# Mutating a minibinder against a cryptochrome/photolyase family protein

The target is a cryptochrome/DNA photolyase FAD-binding domain-containing protein, possibly a single domain of it: MQHNYRYQLLEAVGKNFDPRFQPELSPHQMLELGVFGGKYMTDCQQEFPKSWFAQAKLCHEFHDPKLNFFGVNASQPLAVWQEKGWIYPEDPRGWFQWYCRYYMGRRIPSEDERQIKRWLAMKRHIAQVKQHCRAGDFTCRRKQRQALLHWAYDSRLL

The starting design is a 66-residue minibinder: NRRRRLSEEERKRLRDLLEEFAEQVLFWMELFGDDDDDEFDEEDLEDFIEFFREFVEEFIDIIRRR

In silico complex, binder last:
Amino acid sequence: MQHNYRYQLLEAVGKNFDPRFQPELSPHQMLELGVFGGKYMTDCQQEFPKSWFAQAKLCHEFHDPKLNFFGVNASQPLAVWQEKGWIYPEDPRGWFQWYCRYYMGRRIPSEDERQIKRWLAMKRHIAQVKQHCRAGDFTCRRKQRQALLHWAYDSRLL
Amino acid sequence: NRRRRLSEEERKRLRDLLEEFAEQVLFWMELFGDDDDDEFDEEDLEDFIEFFREFVEEFIDIIRRR
Repeated sequence: MQHNYRYQLLEAVGKNFDPRFQPELSPHQMLELGVFGGKYMTDCQQEFPKSWFAQAKLCHEFHDPKLNFFGVNASQPLAVWQEKGWIYPEDPRGWFQWYCRYYMGRRIPSEDERQIKRWLAMKRHIAQVKQHCRAGDFTCRRKQRQALLHWAYDSRLL
Repeated sequence: NRRRRLSEEERKRLRDLLEEFAEQVLFWMELFGDDDDDEFDEEDLEDFIEFFREFVEEFIDIIRRR
């Protein structure tokens, strides 16, 4: 984990998002639903509100896809993303780490623009799930639905 | 005349689309690999092809200014 990283909070928690960025789930809600196999956030609880973790689905020992809401793995190993150069050095855990810090009020204009564009691009998966699945069929496209939860889209509504 | 210069806006659209395409390829690689039942069937391939066909149409739209 980042032992000495510090950043300024320029906005109130959960407030004043870029108008293009309208996540459907807060970090708190995502952690309670079950994301990232429960491992991703086990070592950063001091950075974020304790309430986010009171009912979070966590596994301190290993990545457990059974903790994911849809019960499947839907994320690449971090090393693959780092090799491809898509990890912002200050957010080495990827998009969700950026989202948690943005939600808390951190603002980094060029990086926020980049991450919001990535979030917008995930809407293609929403369209495909809607096209191929009956609404509410949680057995249909489970990997895409789980990945959408990891990007703060409430794929339970598809 | 087939030798047209892309505008600054068209070049930006194309770059953005190529960056998105590359990320989506990696996303789909994750969906195809590394789980206990990692076999995929014809339906998985059809879904993949359909997803990326949309990118092809968008590349064509940029080139043809549609």

The target site is largely helical. It combines basic residues (R118, R124, R141, K143), polar ones (Q76, H125, Q128, H132, Q144) and nonpolar surfaces (W81, W86, A121, M122, A147). The binder meets it with two helices and their acidic connecting loop. All mutations are in the binder, and every residue numbered above 66 is the target's. The structures and binding effects are computational estimates that experiments would have to confirm.

## D16R, L26Y, E54Q

Q: How does the starting design respond to D16R, L26Y and E54Q?

A: The mutant ranks lower. Originally L26 lies against target W81 and W86, and E54 pairs with target R124. Neutralizing E54 may hurt, but the mutant cannot be placed reliably, so the cause is unresolved.

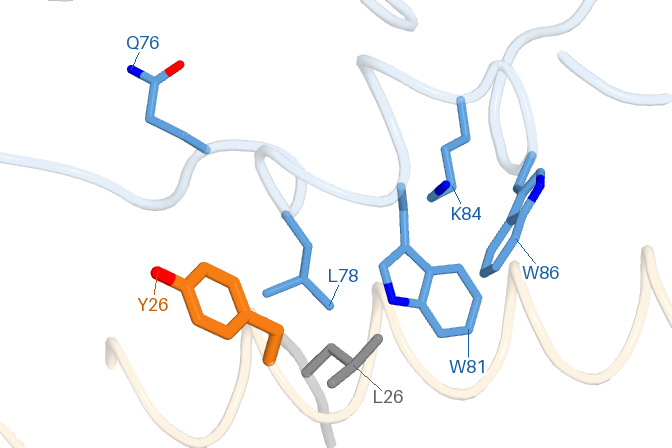
L26Y, with the old side chain gray, the new one orange, and target residues including W81 and W86 blue. Each close-up shows one of several predicted models, with close polar atoms joined by dashes; the text counts only contacts that most of the models share.

## F27I

Q: What follows when F27I replaces a ring with a branched side chain?

A: Predicted binding is greatly improved, making this the running best. F27 touches target M122, H125 and A147, while I27 keeps only M122. The binder shifts, bringing Q24 against target A121 and L31 against target Q144. The smaller side chain probably lets the first helix settle more favorably.

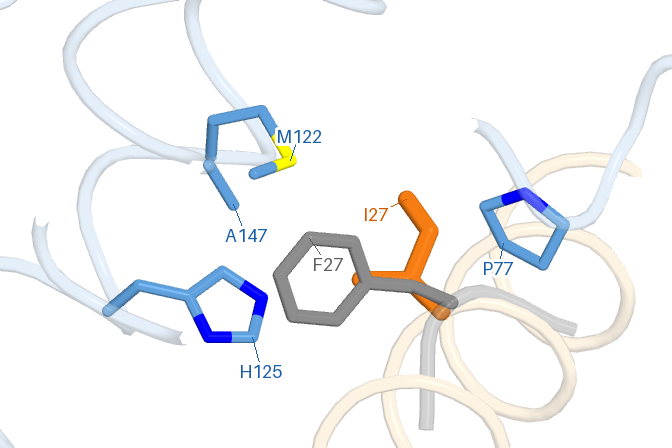
F27I with target M122, H125 and A147.

## E20D, D34E, E43K

Q: How do E20D, D34E and E43K fare together?

A: They rank lower. Position 20 loses target A121 and R124, and position 34 loses K143. Reversing the charge at 43 trades target H132 and a salt bridge with R141 for contact with Q131. Any of these losses could contribute.

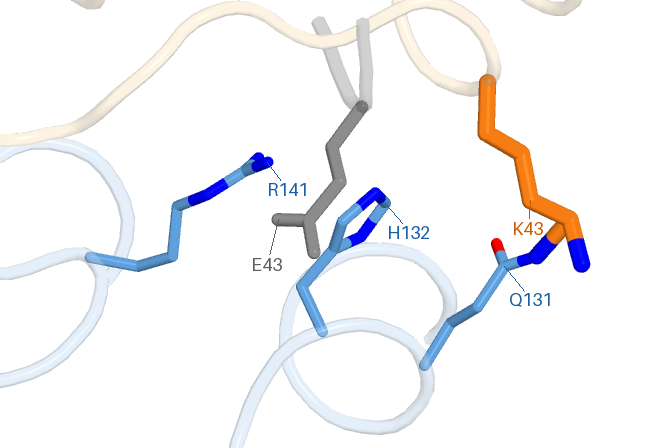
E43K with target Q131, H132 and R141.

## E19L, Q24E, I27V

Q: What is the effect of E19L, Q24E and I27V?

A: Predicted binding is sharply reduced, and no dependable complex emerges. In the running best, Q24 hydrogen-bonds to target R124 and H125, I27 meets M122, and E19 only grazes W86. Which mutation matters most is unknown.

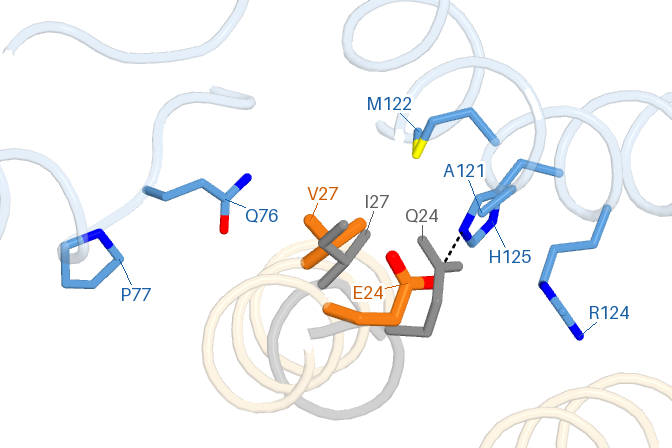
Q24E and I27V with target M122, R124 and H125.

## D35W

Q: What does tryptophan do in the loop, as D35W?

A: It ranks lower. D35 just brushes target K143, and W35 finds no lasting partner. The binder moves and D36 loses its salt bridge with target R142, so the effect may be indirect.

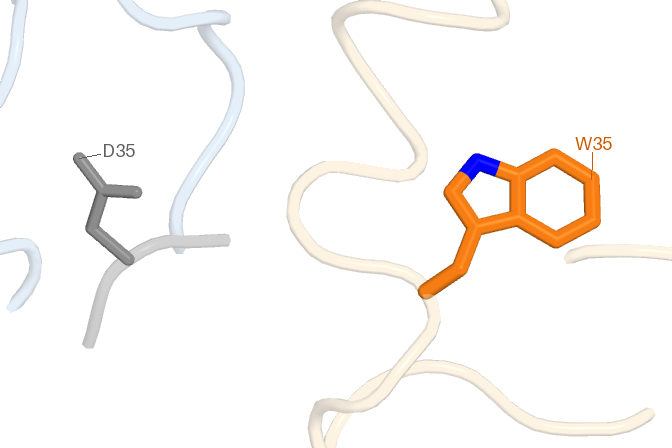
D35W, with the old binder overlaid on the new pose.

## L31E

Q: How does the site respond to L31E?

A: Predicted binding is greatly reduced. L31 rests against target K143, Q144 and A147. Glutamate hydrogen-bonds to H125 and Q144 but leaves K143 and A147. The new bonds probably cannot repay the lost nonpolar contact and the cost of drawing a charge out of water.

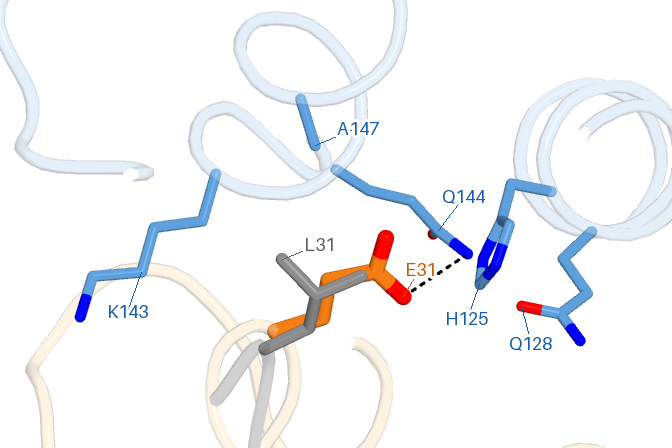
L31E with target H125, K143, Q144 and A147.

## Q24D

Q: What happens when Q24D puts an acid near target R124?

A: The mutant ranks far lower. D24 forms a salt bridge with R124 but gives up glutamine's contacts with target A121 and H125, and I27 leaves M122. Glutamine's reach and hydrogen bonding appear to matter more than charge.

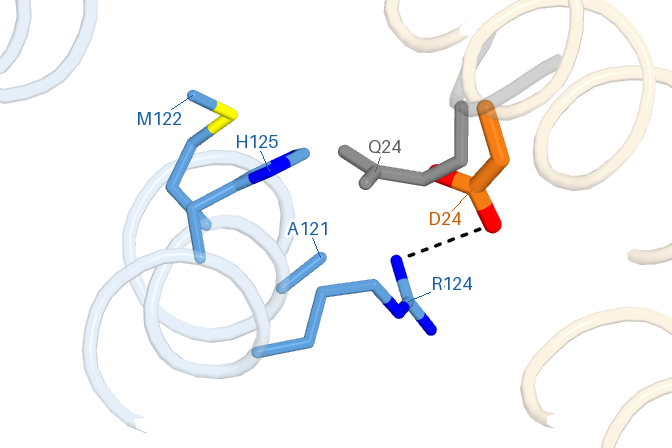
Q24D with target A121, R124 and H125.

## I27S

Q: Where does I27S rank?

A: Far lower than the running best. Serine only skims target M122 and H125, where isoleucine sits against M122. Taken with phenylalanine's result, this suggests a need for a medium-sized nonpolar side chain.

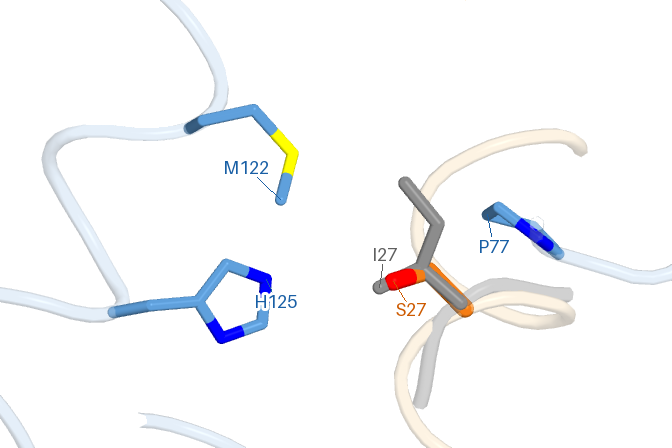
I27S with target M122 and H125.

## L31Q, F32Q, E46Q

Q: What comes of L31Q, F32Q and E46Q?

A: Predicted binding is much reduced. Like glutamate, Q31 hydrogen-bonds to target H125 and Q144 while leaving K143 and A147. Positions 32 and 46 have little target contact before or after. Losing leucine is a plausible cause, though it is not isolated here.

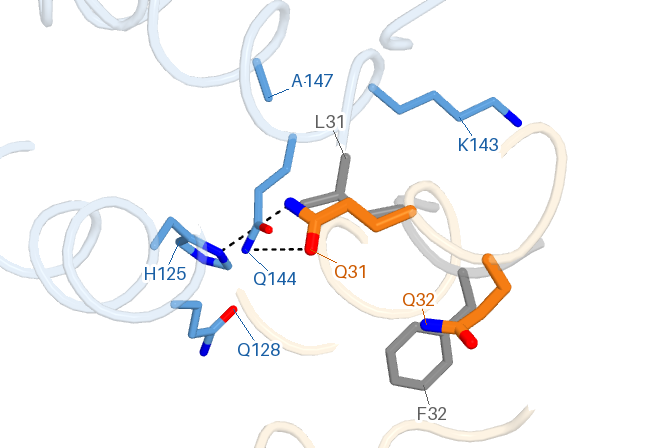
L31Q and F32Q with target H125, K143 and Q144.

## E23R

Q: How does the charge reversal E23R fare?

A: It ranks far lower. E23 forms a salt bridge with target R118. Arginine reaches the R118 backbone and W151 but brings positive charges together. Repulsion and the lost ion pair likely outweigh those gains.

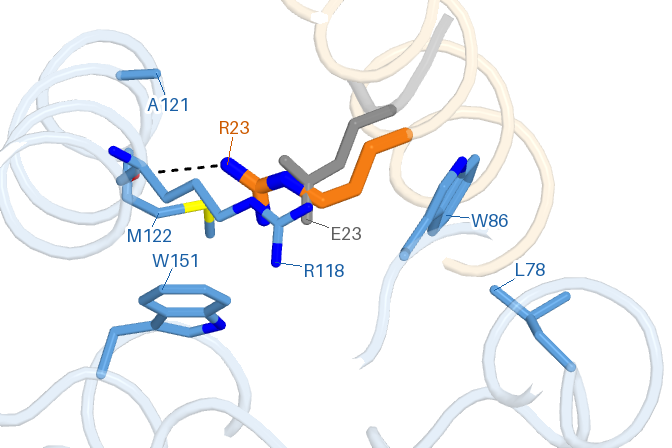
E23R with target R118 and W151.

## L26A, D41T, F51M

Q: What is the effect of L26A, D41T and F51M?

A: Predicted binding is improved, and all three join F27I in the running best. L26 has no persistent contact in the F27I design, whereas A26 makes a backbone hydrogen bond to target Q76. M51 retains phenylalanine's contact with target R124, and position 41 remains unengaged. The new bond may help, but no single mutation can be credited.

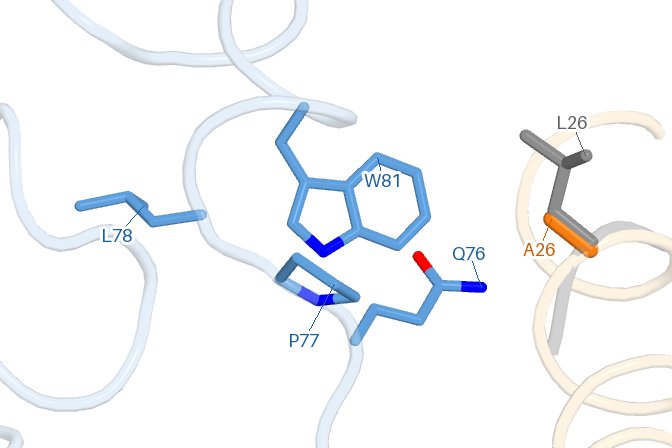
L26A with target Q76 and W81.

## E30D, D47S, E54R

Q: Where do E30D, D47S and E54R place the design?

A: It ranks far lower, with its placement uncertain. Beforehand, E30 touches target Q76, D47 engages Q128, H132 and R141, and E54 pairs with R124. Removing acids that face arginines is a likely liability.

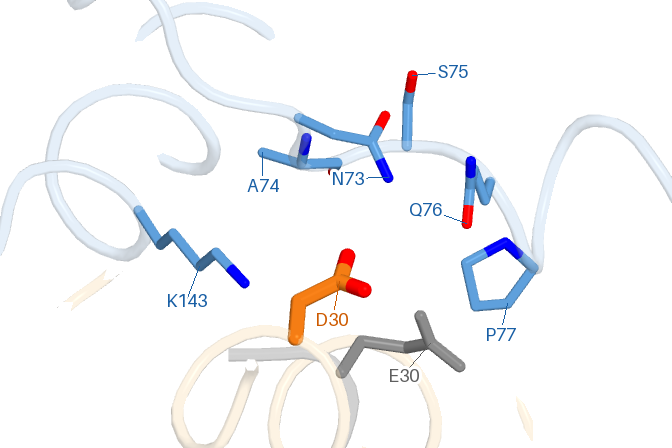
E30D with target S75, Q76 and K143.

## E20V, A22H, E43H

Q: What results from E20V, A22H and E43H?

A: Predicted binding is reduced. V20 touches target R118 and H43 hydrogen-bonds to Q131, replacing salt bridges with R124 and R141. H22 loses alanine's contact with target W86. The new contacts apparently fail to compensate.

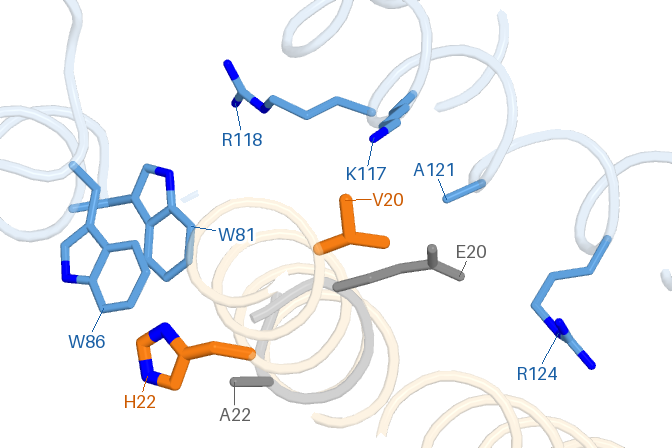
E20V and A22H with target W86, R118 and R124.

## D47A

Q: What does D47A do alone?

A: The mutant ranks much lower. Alanine makes a backbone hydrogen bond to target Q128 and touches Q144, but loses aspartate's bonds to H132 and R141. Binder E43 also parts from R141, suggesting that D47 anchors the second helix.

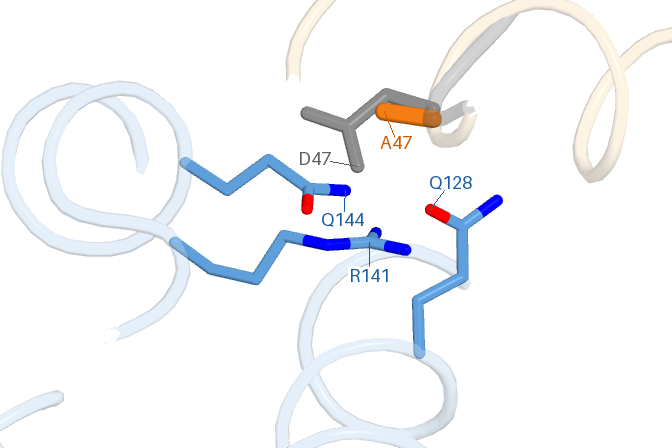
D47A with target Q128, R141 and Q144, the old binder overlaid on the new pose.

## A22N, L31K, D47E

Q: How do A22N, L31K and D47E fare?

A: Predicted binding is strongly reduced. The original residues meet target W86 (A22), K143 and Q144 (L31), and Q128, H132 and R141 (D47). Lysine may be repelled by K143, but without a trustworthy structure this is conjecture.

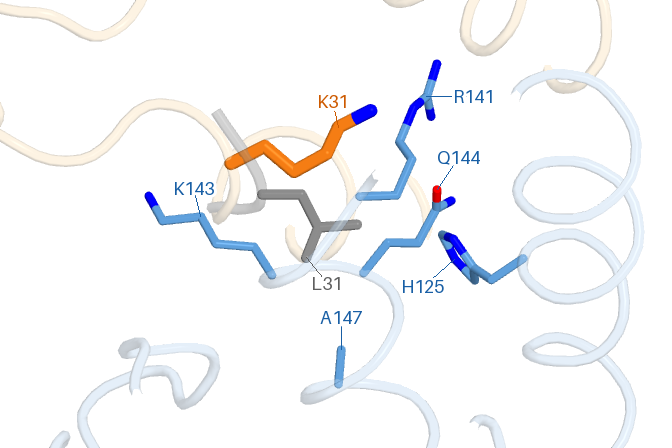
L31K with target K143 and Q144, the mutant overlaid on the earlier pose.

## E30Q, D34N, D35Q

Q: What happens when E30Q, D34N and D35Q turn acids into amides?

A: The design ranks far lower. Local contacts do not explain it: Q30 still meets target Q76, N34 lies against K143, and position 35 stays free. Elsewhere, E20 and Q24 lose bonds to target R124. Less attraction to this basic site may contribute.

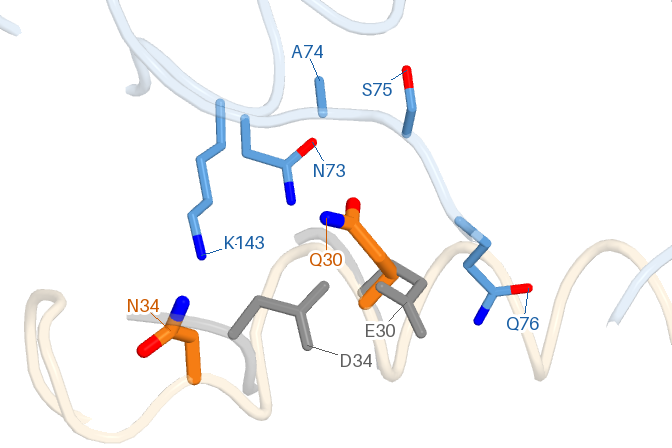
E30Q and D34N with target S75, Q76 and K143.

## A22M, E23D, E43H

Q: What follows from A22M, E23D and E43H?

A: Predicted binding is reduced. Position 22 moves from target W86 to W81, D23 keeps the R118 salt bridge, and H43 exchanges H132 and R141 for Q131. Binder E20 also separates from target R124. The lost ion pairs may be responsible.

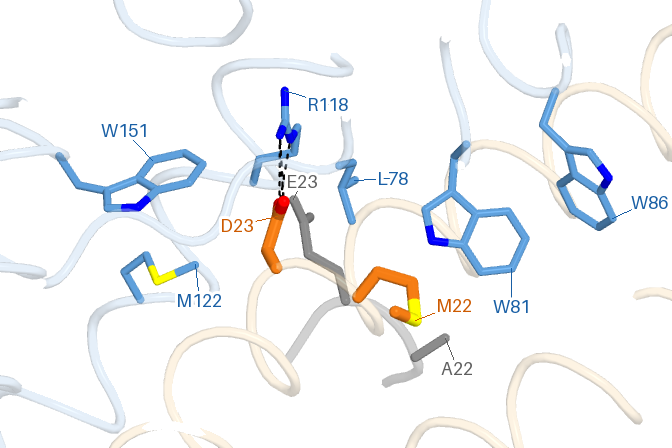
E23D and A22M with target W81, W86 and R118.

## What the target wants

The best design carries L26A, F27I, D41T and F51M, ranks far higher than the start, and has a confidently predicted interface: NRRRRLSEEERKRLRDLLEEFAEQVAIWMELFGDDDDDEFTEEDLEDFIEMFREFVEEFIDIIRRR

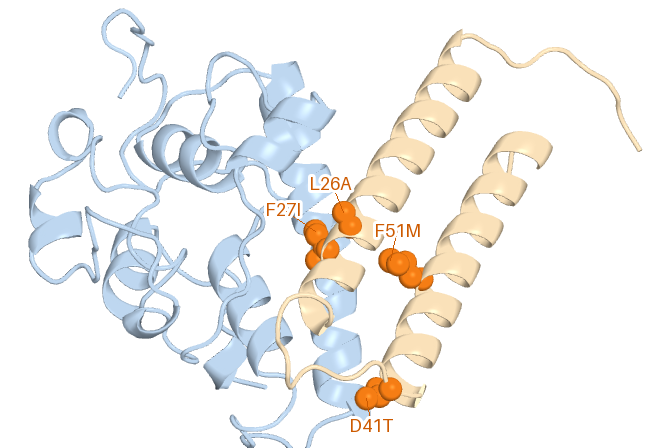
The final complex, with the target pale blue, the binder pale orange and the changed side chains as orange spheres.

On the binder's first helix, the predictions favor medium-sized nonpolar side chains: isoleucine at 27 against target M122, and leucine at 31 against K143 and Q144. They also favor glutamine at 24, hydrogen-bonding to target R124 and H125, and an acid at 23 facing R118. On the second helix, they favor aspartate at 47 for target H132 and R141. Single mutations support each preference.

Combined mutations give less direct support for glutamates at 20 and 54 facing target R124 and at 43 facing R141, alanines at 22 and 26, and methionine at 51.

The predictions disfavor phenylalanine or serine at 27, polar residues at 31, aspartate at 24, arginine at 23, tryptophan at 35, and neutralizing the acids at 30, 34 and 35 together. A new hydrogen bond or salt bridge should be weighed against the contacts it displaces.